# Substitutions in a minibinder against octanoyltransferase LipM

The target was octanoyltransferase LipM: MEEFRFIDLEVHTAFENMAIDEAITLAMKETKVPPTLRLYRWSPSAVSIGTFQGMKDEVDVDFCQSNGIDFIRRITGGGAVFHDYEGEVTYSIIMPKGHRLAPTDILESYRLLCGGIVKTLEHLGIEGEFKPINDVDVGGKKVSGNAMTRRYGCVLQHGTTLLDLDVNLMFTILKVPQEKISDKMIADVKERVTSIRDILDRDVHISELQEALKRGFSDALDIELIPGKLTDEEKETATRLAEEKYSSFEWNFSR

The starting design was a 63-residue minibinder: MREYTREELRKIAENYLYFGSLYKYFAEKYGFKNFPFYSDLYDFYKEAELELLEAVKEFLKSE

Modelled complex:
Amino acid sequence: MEEFRFIDLEVHTAFENMAIDEAITLAMKETKVPPTLRLYRWSPSAVSIGTFQGMKDEVDVDFCQSNGIDFIRRITGGGAVFHDYEGEVTYSIIMPKGHRLAPTDILESYRLLCGGIVKTLEHLGIEGEFKPINDVDVGGKKVSGNAMTRRYGCVLQHGTTLLDLDVNLMFTILKVPQEKISDKMIADVKERVTSIRDILDRDVHISELQEALKRGFSDALDIELIPGKLTDEEKETATRLAEEKYSSFEWNFSR
Amino acid sequence: MREYTREELRKIAENYLYFGSLYKYFAEKYGFKNFPFYSDLYDFYKEAELELLEAVKEFLKSE
């Protein structure tokens, strides 16, 4: 069974989380570290946008600044995601290009890696389904969104698993005035997105999702998770990237 | 140095043409940035482009 370095659930800022993912990717490109799976949460809560999006187009920056919500540009593509500290766990998985879990066919690559989330849901007693190209659904409603990049010499995929969903806060971040949020708009979101607490109709603890993620990825990907830490070089790189890139106006507002 | 198989090269080229055509179709039909999956399609196109450029680069090095 192939071994992956496993960095178990940690809480970091948005700037640190994205910097760590890139630091691991850079170390992997130089073959200095093994394939890695990481679990994390975001504190404070944050909005991330894809590398090709415009920050002002997608995010109510004034609201975020006034309410202690961070905002950040990812190096992966895709759309805007709200990372509620209380409402989700994010995974990231990094491996060399050409790895068995990252075939040249991008759709098959997503299917294989998102299988970790499908199996995670199964361990919670939930029947989930991979929905091309990069989602996992339950009953036709999205519970996980995923993004990947190969532009850095490796494959980096990260994604969320929704534990809870605050629809009103989500609409505020997407520039919908709070007083104009309607019952119809809320119903429309609830027809397309769901969460584990909604599905199971109980207060599922973060630790249950954390343990399910560990088992789900291990089983689905046929890998052994070996507890590990960032190397000193990775930590130094992550600190520099967080301070000089991911927290900078230039990077976040480059579009 | 790693050589791409014919099947790998075919898939790389197919992905580039597919996602490029799909992105262009939606951008022409709805206008740039006027459809909800714009950033995903653009990302898929750019990732496919990267794979193609890397394959060409490796081919030229093997000549």

Every structure and outcome described here came from a model's prediction, and none from an experiment.

## K11→R/F19→I/D43→N

K11→R/F19→I/D43→N yielded a binder predicted to grip the target less firmly than the starting design. Neither molecule could be placed reliably on the target, so no contact explained the difference. The starting design remained the template, the best design so far and the basis for the next.

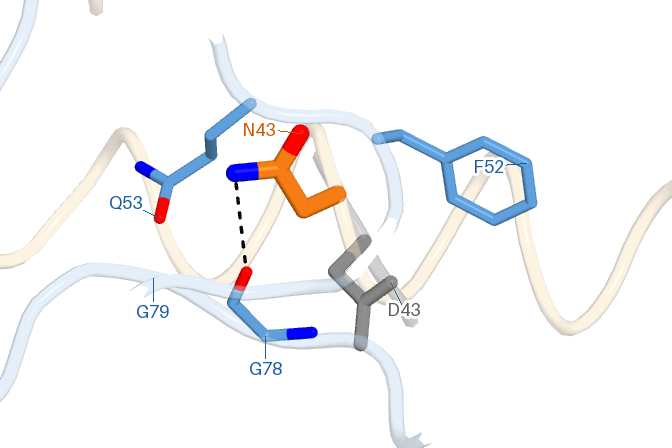
D43→N near target F52, Q53, G78 and G79, with the old binder laid onto the new pose, the old side chain gray, the new one orange and target residues blue. Here and below, any dashes link polar atoms that lie close in one sampled model; the text follows the consensus of the predictions, so the two can differ.

## K11→T/F44→T

Consider K11→T/F44→T. Relative to the template, the predicted affinity of this binder was greatly raised, and a well-defined binding mode emerged. In the binder's first helix, T11 rested against target T104 and D105; in the second, T44 met target I106 and I133.

Threonine is compact yet offers a methyl group for packing, so it may have allowed a close approach that lysine or phenylalanine had obstructed. The two contributions could not be separated, and both substitutions entered the template.

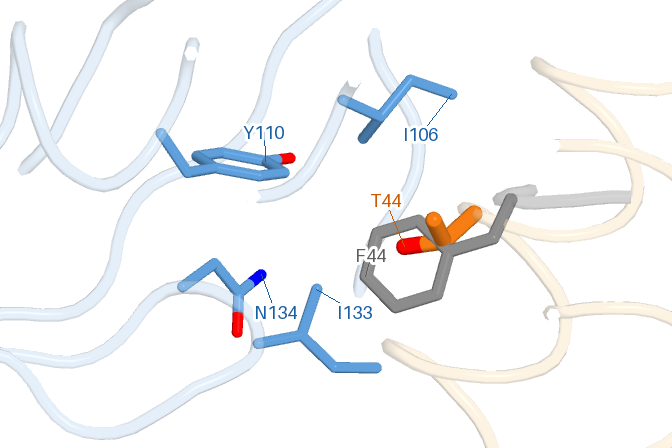
F44→T beside target I106, Y110, I133 and N134.

## F19→E

With F19→E, the binder was predicted to hold the target far less firmly. F19, in the first helix, had covered target I106 and L107, whereas the glutamate variant had no dependable placement. A carboxylate is costly to strip of water and gains little from aliphatic neighbours, which suggested that this patch needed a hydrophobic partner. The template kept F19.

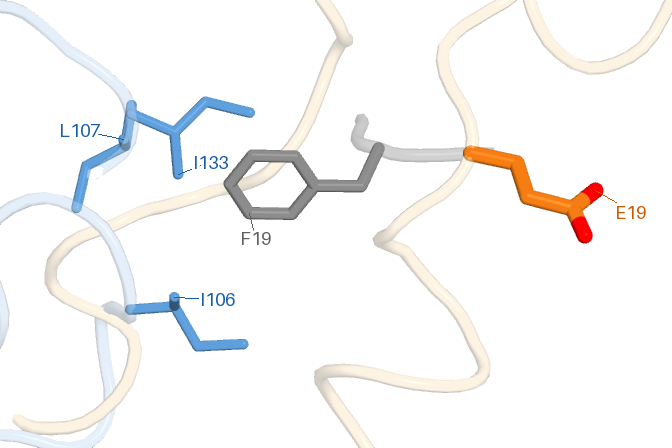
F19→E, with the variant laid onto the earlier design's pose, near target I106, L107 and I133.

## T11→H/D43→I

With the template as the baseline, T11→H/D43→I sharply lowered computed affinity. Binder T11 had touched target T104 and D105, while D43 had lain against target F52, G77 and G78 and hydrogen-bonded to the G77 backbone. The variant's position became uncertain. An imidazole or a branched hydrocarbon may have fitted poorly at these sites, but neither was tested alone. The template stood.

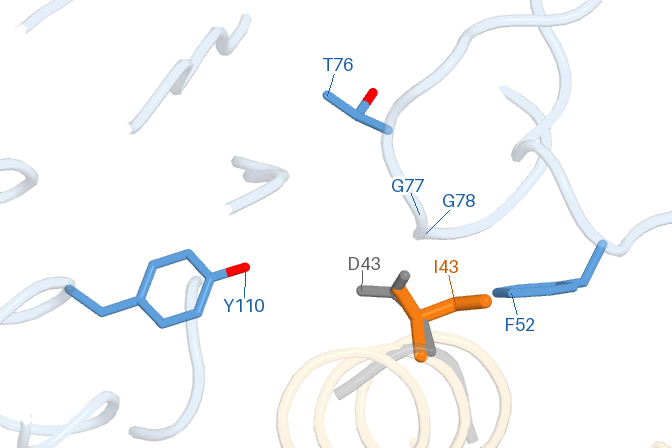
D43→I among target F52, T76, G77, G78 and Y110.

## T44→I/K46→I

T44→I/K46→I gave a binder expected to grip less firmly than the template. In the second helix, I44 retained target I106 and I133 and also reached L107, while I46 lay against target F52 as lysine had. Elsewhere, binder Y4 lost its hydrogen bond to target K97, and binder N15 lost its packing and backbone hydrogen bond with target I106. Added bulk may have shifted the binder at the expense of these polar contacts. Neither substitution was kept.

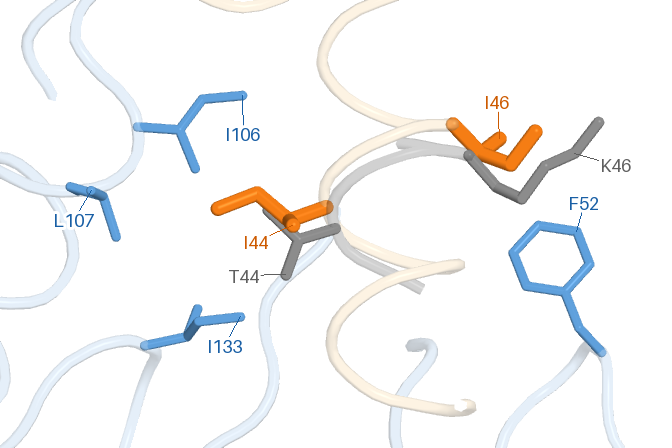
T44→I/K46→I with target F52, I106, L107 and I133.

## R2→Y/S39→D/L50→E

The next design carried R2→Y/S39→D/L50→E, and its modelled affinity was raised relative to the template. In the binder's opening loop, Y2 settled against target K97 and G98, which arginine had only grazed. In the second helix, D39 likewise made fuller contact with target Q53, G78 and G79. E50 gave up leucine's contact with target F52 but stayed beside R151.

Closer packing, removal of a positive charge near a lysine, or an acid beside an arginine could each have helped, although binder N15 and D43 lost some contacts. All three substitutions were carried forward.

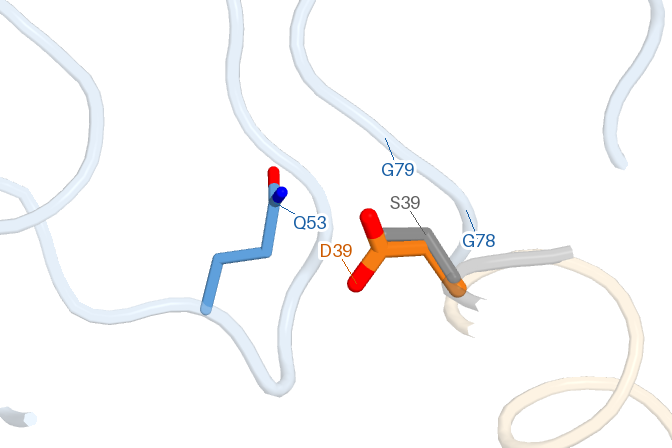
S39→D beside target Q53, G78 and G79.

## D40→I/T44→I/E51→W

With D40→I/T44→I/E51→W, the modelled binder held the target much less firmly. I40 touched target I133 and N134 but lacked aspartate's hydrogen bond to N134, and I44 added contact with target I133. W51 spread over target T104, I106 and R150, forfeiting glutamate's salt bridge to R150. Binder Y4 also lost its bond to target K97. More nonpolar surface on the second helix apparently could not repay these losses, and the template was unchanged.

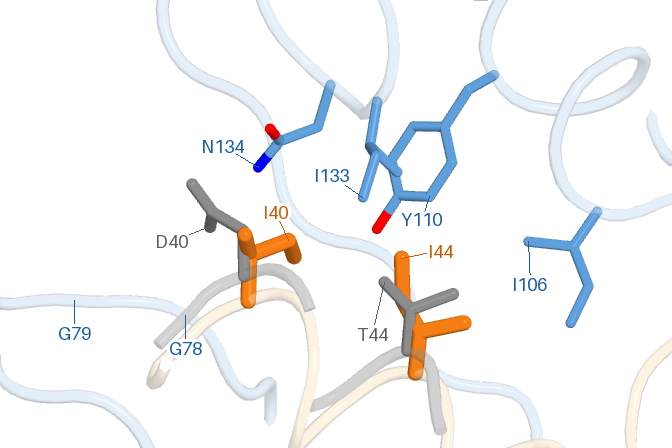
D40→I/T44→I with target G78, G79, I106, Y110, I133 and N134.

## E50→V

E50→V kept predicted affinity at about the template's baseline. Valine leaned against target R151 as glutamate had, suggesting that a negative charge was not essential at this position. The template retained E50.

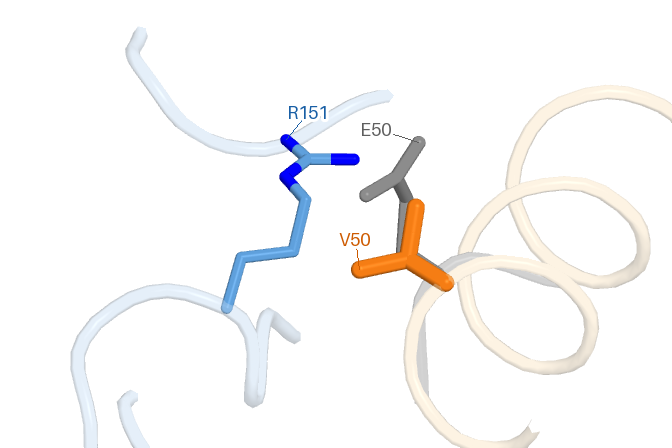
E50→V next to target R151.

## D39→T/E47→Q

D39→T/E47→Q yielded a binder computed to grip less firmly than the template. T39 stayed against target G78 and G79 but lost Q53. Binder E47, in the second helix, had hydrogen-bonded to target T149 and the R150 backbone and formed a salt bridge with R151. Neutral Q47 still touched T149 but bonded to the target M148 backbone instead.

Binder E50 took over the salt bridge, and binder D43 moved its backbone bond from target G77 to G78. The rearranged network seemed an inadequate replacement, and both acids stayed in the template.

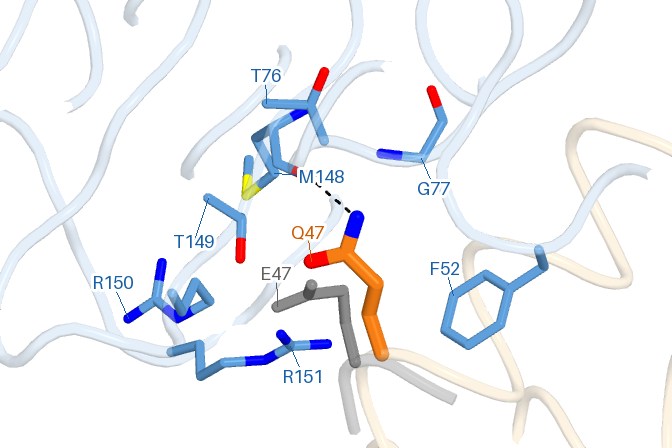
E47→Q among target F52, T76, G77, M148, T149, R150 and R151.

## D43→S

Consider D43→S, which raised predicted affinity relative to the template. Aspartate had bonded to the backbone of target G77; serine bonded to that of G78 and nestled against F52 and G77. Farther away, binder N15 regained its bond to the target I106 backbone, and binder E51 gained a salt bridge with target K97.

Glycines leave a loop's backbone exposed, and a small neutral side chain probably approached it more easily than a hydrated carboxylate. S43 joined the template.

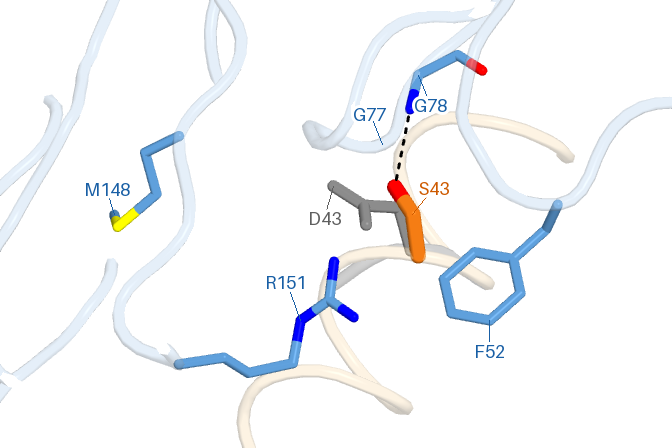
D43→S with target F52, G77, G78, M148 and R151.

## D40→L/Y42→R/K46→N

With D40→L/Y42→R/K46→N, the binder was expected to hold far less firmly. L40 touched target I133 and N134 but gave up the hydrogen bond to N134. Binder Y42 had packed against target F52, whereas R42 lost that aromatic contact and brought a positive charge close to target R255. N46 still reached F52. Lost bonding, lost packing and repulsion were all plausible causes, and the design was set aside.

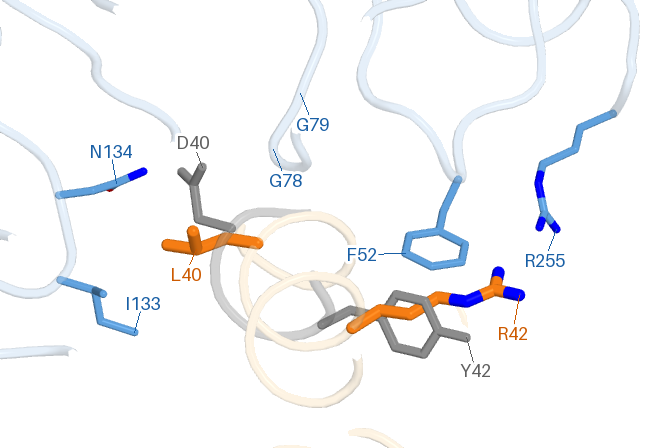
D40→L/Y42→R with target F52, G78, G79, I133, N134 and R255.

## N15→W/K46→R

Against the template, N15→W/K46→R lowered modelled affinity. In the first helix, N15 had hydrogen-bonded to the backbone of target T104 and I106. W15 instead bonded to target D105 and lay against D105 and L107, while binder T11 lost touch with T104. R46 preserved the contact with target F52. The small amide probably suited this stretch of backbone better than an indole, though the tryptophan was not tested alone. Neither substitution was retained.

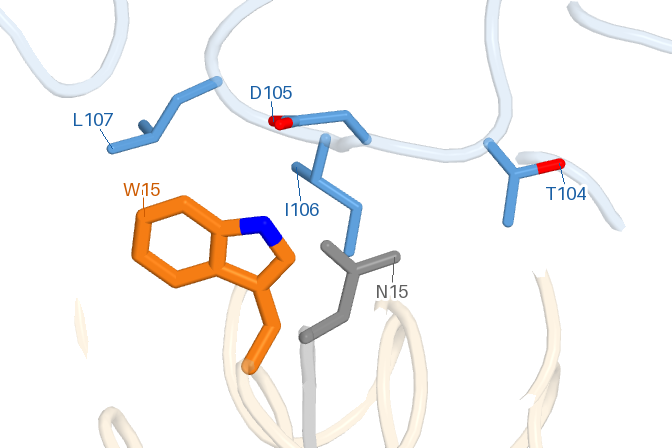
N15→W beside target T104, D105, I106 and L107.

## F37→K

F37→K produced a binder predicted to grip about as firmly as the template. F37, in a binder loop, had made no lasting contact with the target. K37 hydrogen-bonded to target N134 and formed a salt bridge with D135, but also approached the target's positive K142. Repulsion and the cost of shedding water may have cancelled the gains. F37 remained.

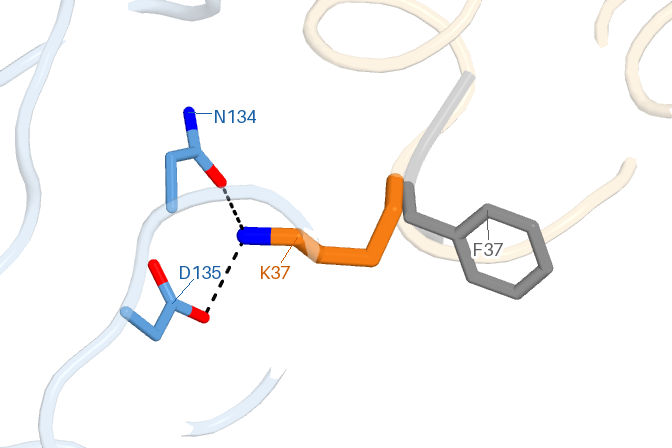
F37→K near target N134 and D135.

## Y2→F/E8→N/S43→A

For Y2→F/E8→N/S43→A, computed affinity was neither clearly raised nor lowered. F2 kept the contacts with target K97 and G98, and N8 rested on target T104, which glutamate had only brushed. A43 stayed against target F52 and G77 without serine's bond to G78. Unless opposing effects cancelled, the ring at binder position 2 and the small size at 43 mattered more than their hydroxyl groups. The template was left as it was.

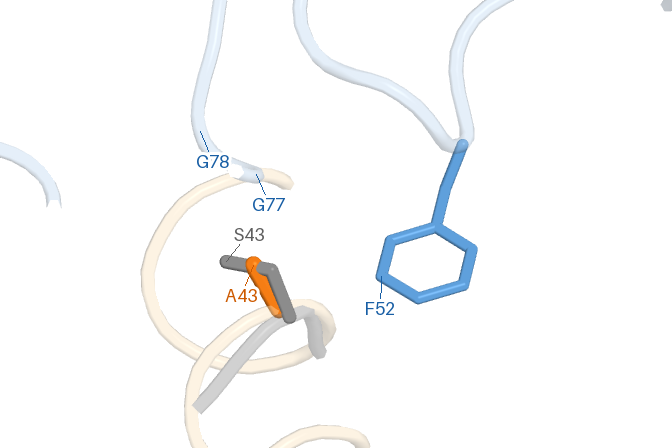
S43→A beside target F52, G77 and G78.

## E3→K/I12→A

With E3→K/I12→A, the binder was predicted to hold the target more firmly. Binder position 3, in the opening loop, made no persistent contact before or after, and A12 merely skimmed target T104, where isoleucine had packed. Binder N15 lost its bond to the T104 backbone, and both N15 and F19 lost packing with target I106. The contacts did not explain the improvement. Both substitutions passed into the template.

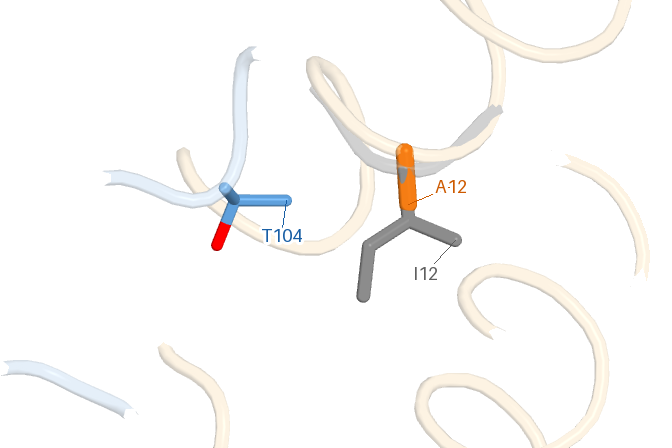
I12→A next to target T104.

## E8→Y/T44→I

With the new template as the baseline, E8→Y/T44→I greatly lowered expected affinity. Y8 lay against target T104 as glutamate had, and I44 added target Y110 to its contacts with I106 and I133. Binder T11 lost target D105, and binder N15 switched its backbone bond from target I106 to T104. A larger residue at 44 may again have disturbed the binder's seating, although Y8 could have shared the blame. Neither was adopted.

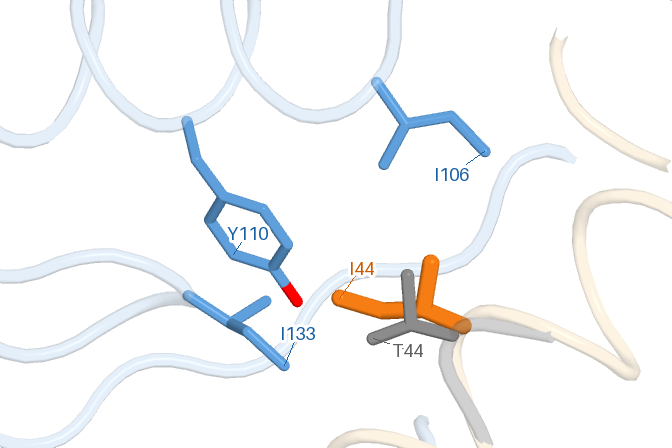
T44→I beside target I106, Y110 and I133.

## Y2→Q/E47→R

Y2→Q/E47→R yielded a binder modelled to grip far less firmly than the template. Q2 kept target K97 but lost G98. R47 still bonded to target T149, but exchanged the backbone bond to target R150 for one to I75. A positive side chain was probably ill suited to the neighbourhood of target R150 and R151, and losing the ring at position 2 may have added to the cost. The template stood.

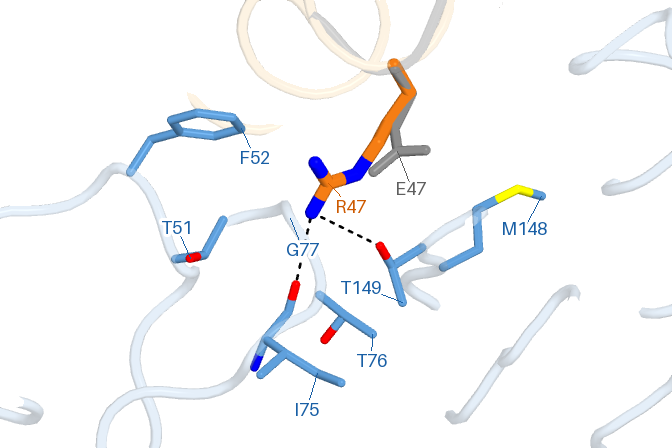
E47→R among target T51, F52, I75, T76, G77, M148 and T149.

## The design with R2→Y/E3→K/K11→T/I12→A/S39→D/D43→S/F44→T/L50→E

The best design overall was the template reached with E3→K/I12→A. It had a confidently modelled interface and was predicted to bind far more strongly than the starting design.

Its sequence was: MYKYTREELRTAAENYLYFGSLYKYFAEKYGFKNFPFYDDLYSTYKEAEEELLEAVKEFLKSE

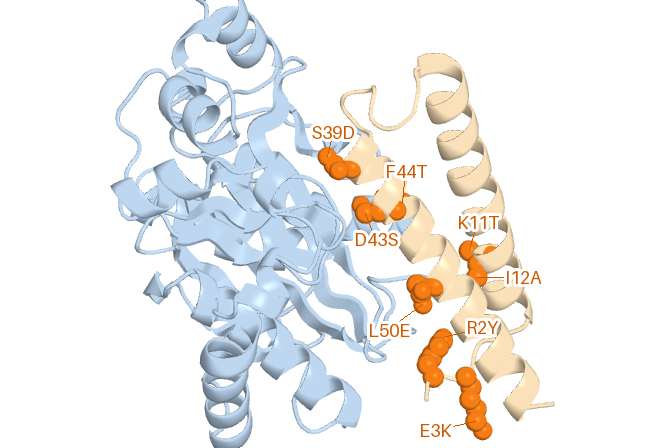
The whole final complex, with the target pale blue, the binder pale orange and side chains that differ from the start as orange spheres.

## What the predictions favored against LipM

On the binder's first helix, the predictions favored hydrophobic F19 against target L107, with compact polar T11 and N15 along target T104 to I106. On the second, they favored a small neutral residue at 43 against the target's glycine loop, and T44 beside target I106 and I133. Single substitutions supported the preferences at 19 and 43; the others were inferred from combined changes.

Around this core, the favored designs had aromatic rings at position 2, against target K97 and G98, and at 42, against target F52. Their acids had specific partners: binder D39 with target Q53, D40 with N134, E47 with T149 and the R150 backbone, and E51 with K97 and R150. Position 37 tolerated lysine, and position 50 tolerated valine.

The predictions disfavored glutamate at 19, along with designs carrying isoleucine at 43 or 44, rings at 11 or 15, hydrophobic replacements at 40 or 51, or arginine at 42 or 47. Overall, they preferred a close fit that preserved polar partnerships to extra contact gained through bulk.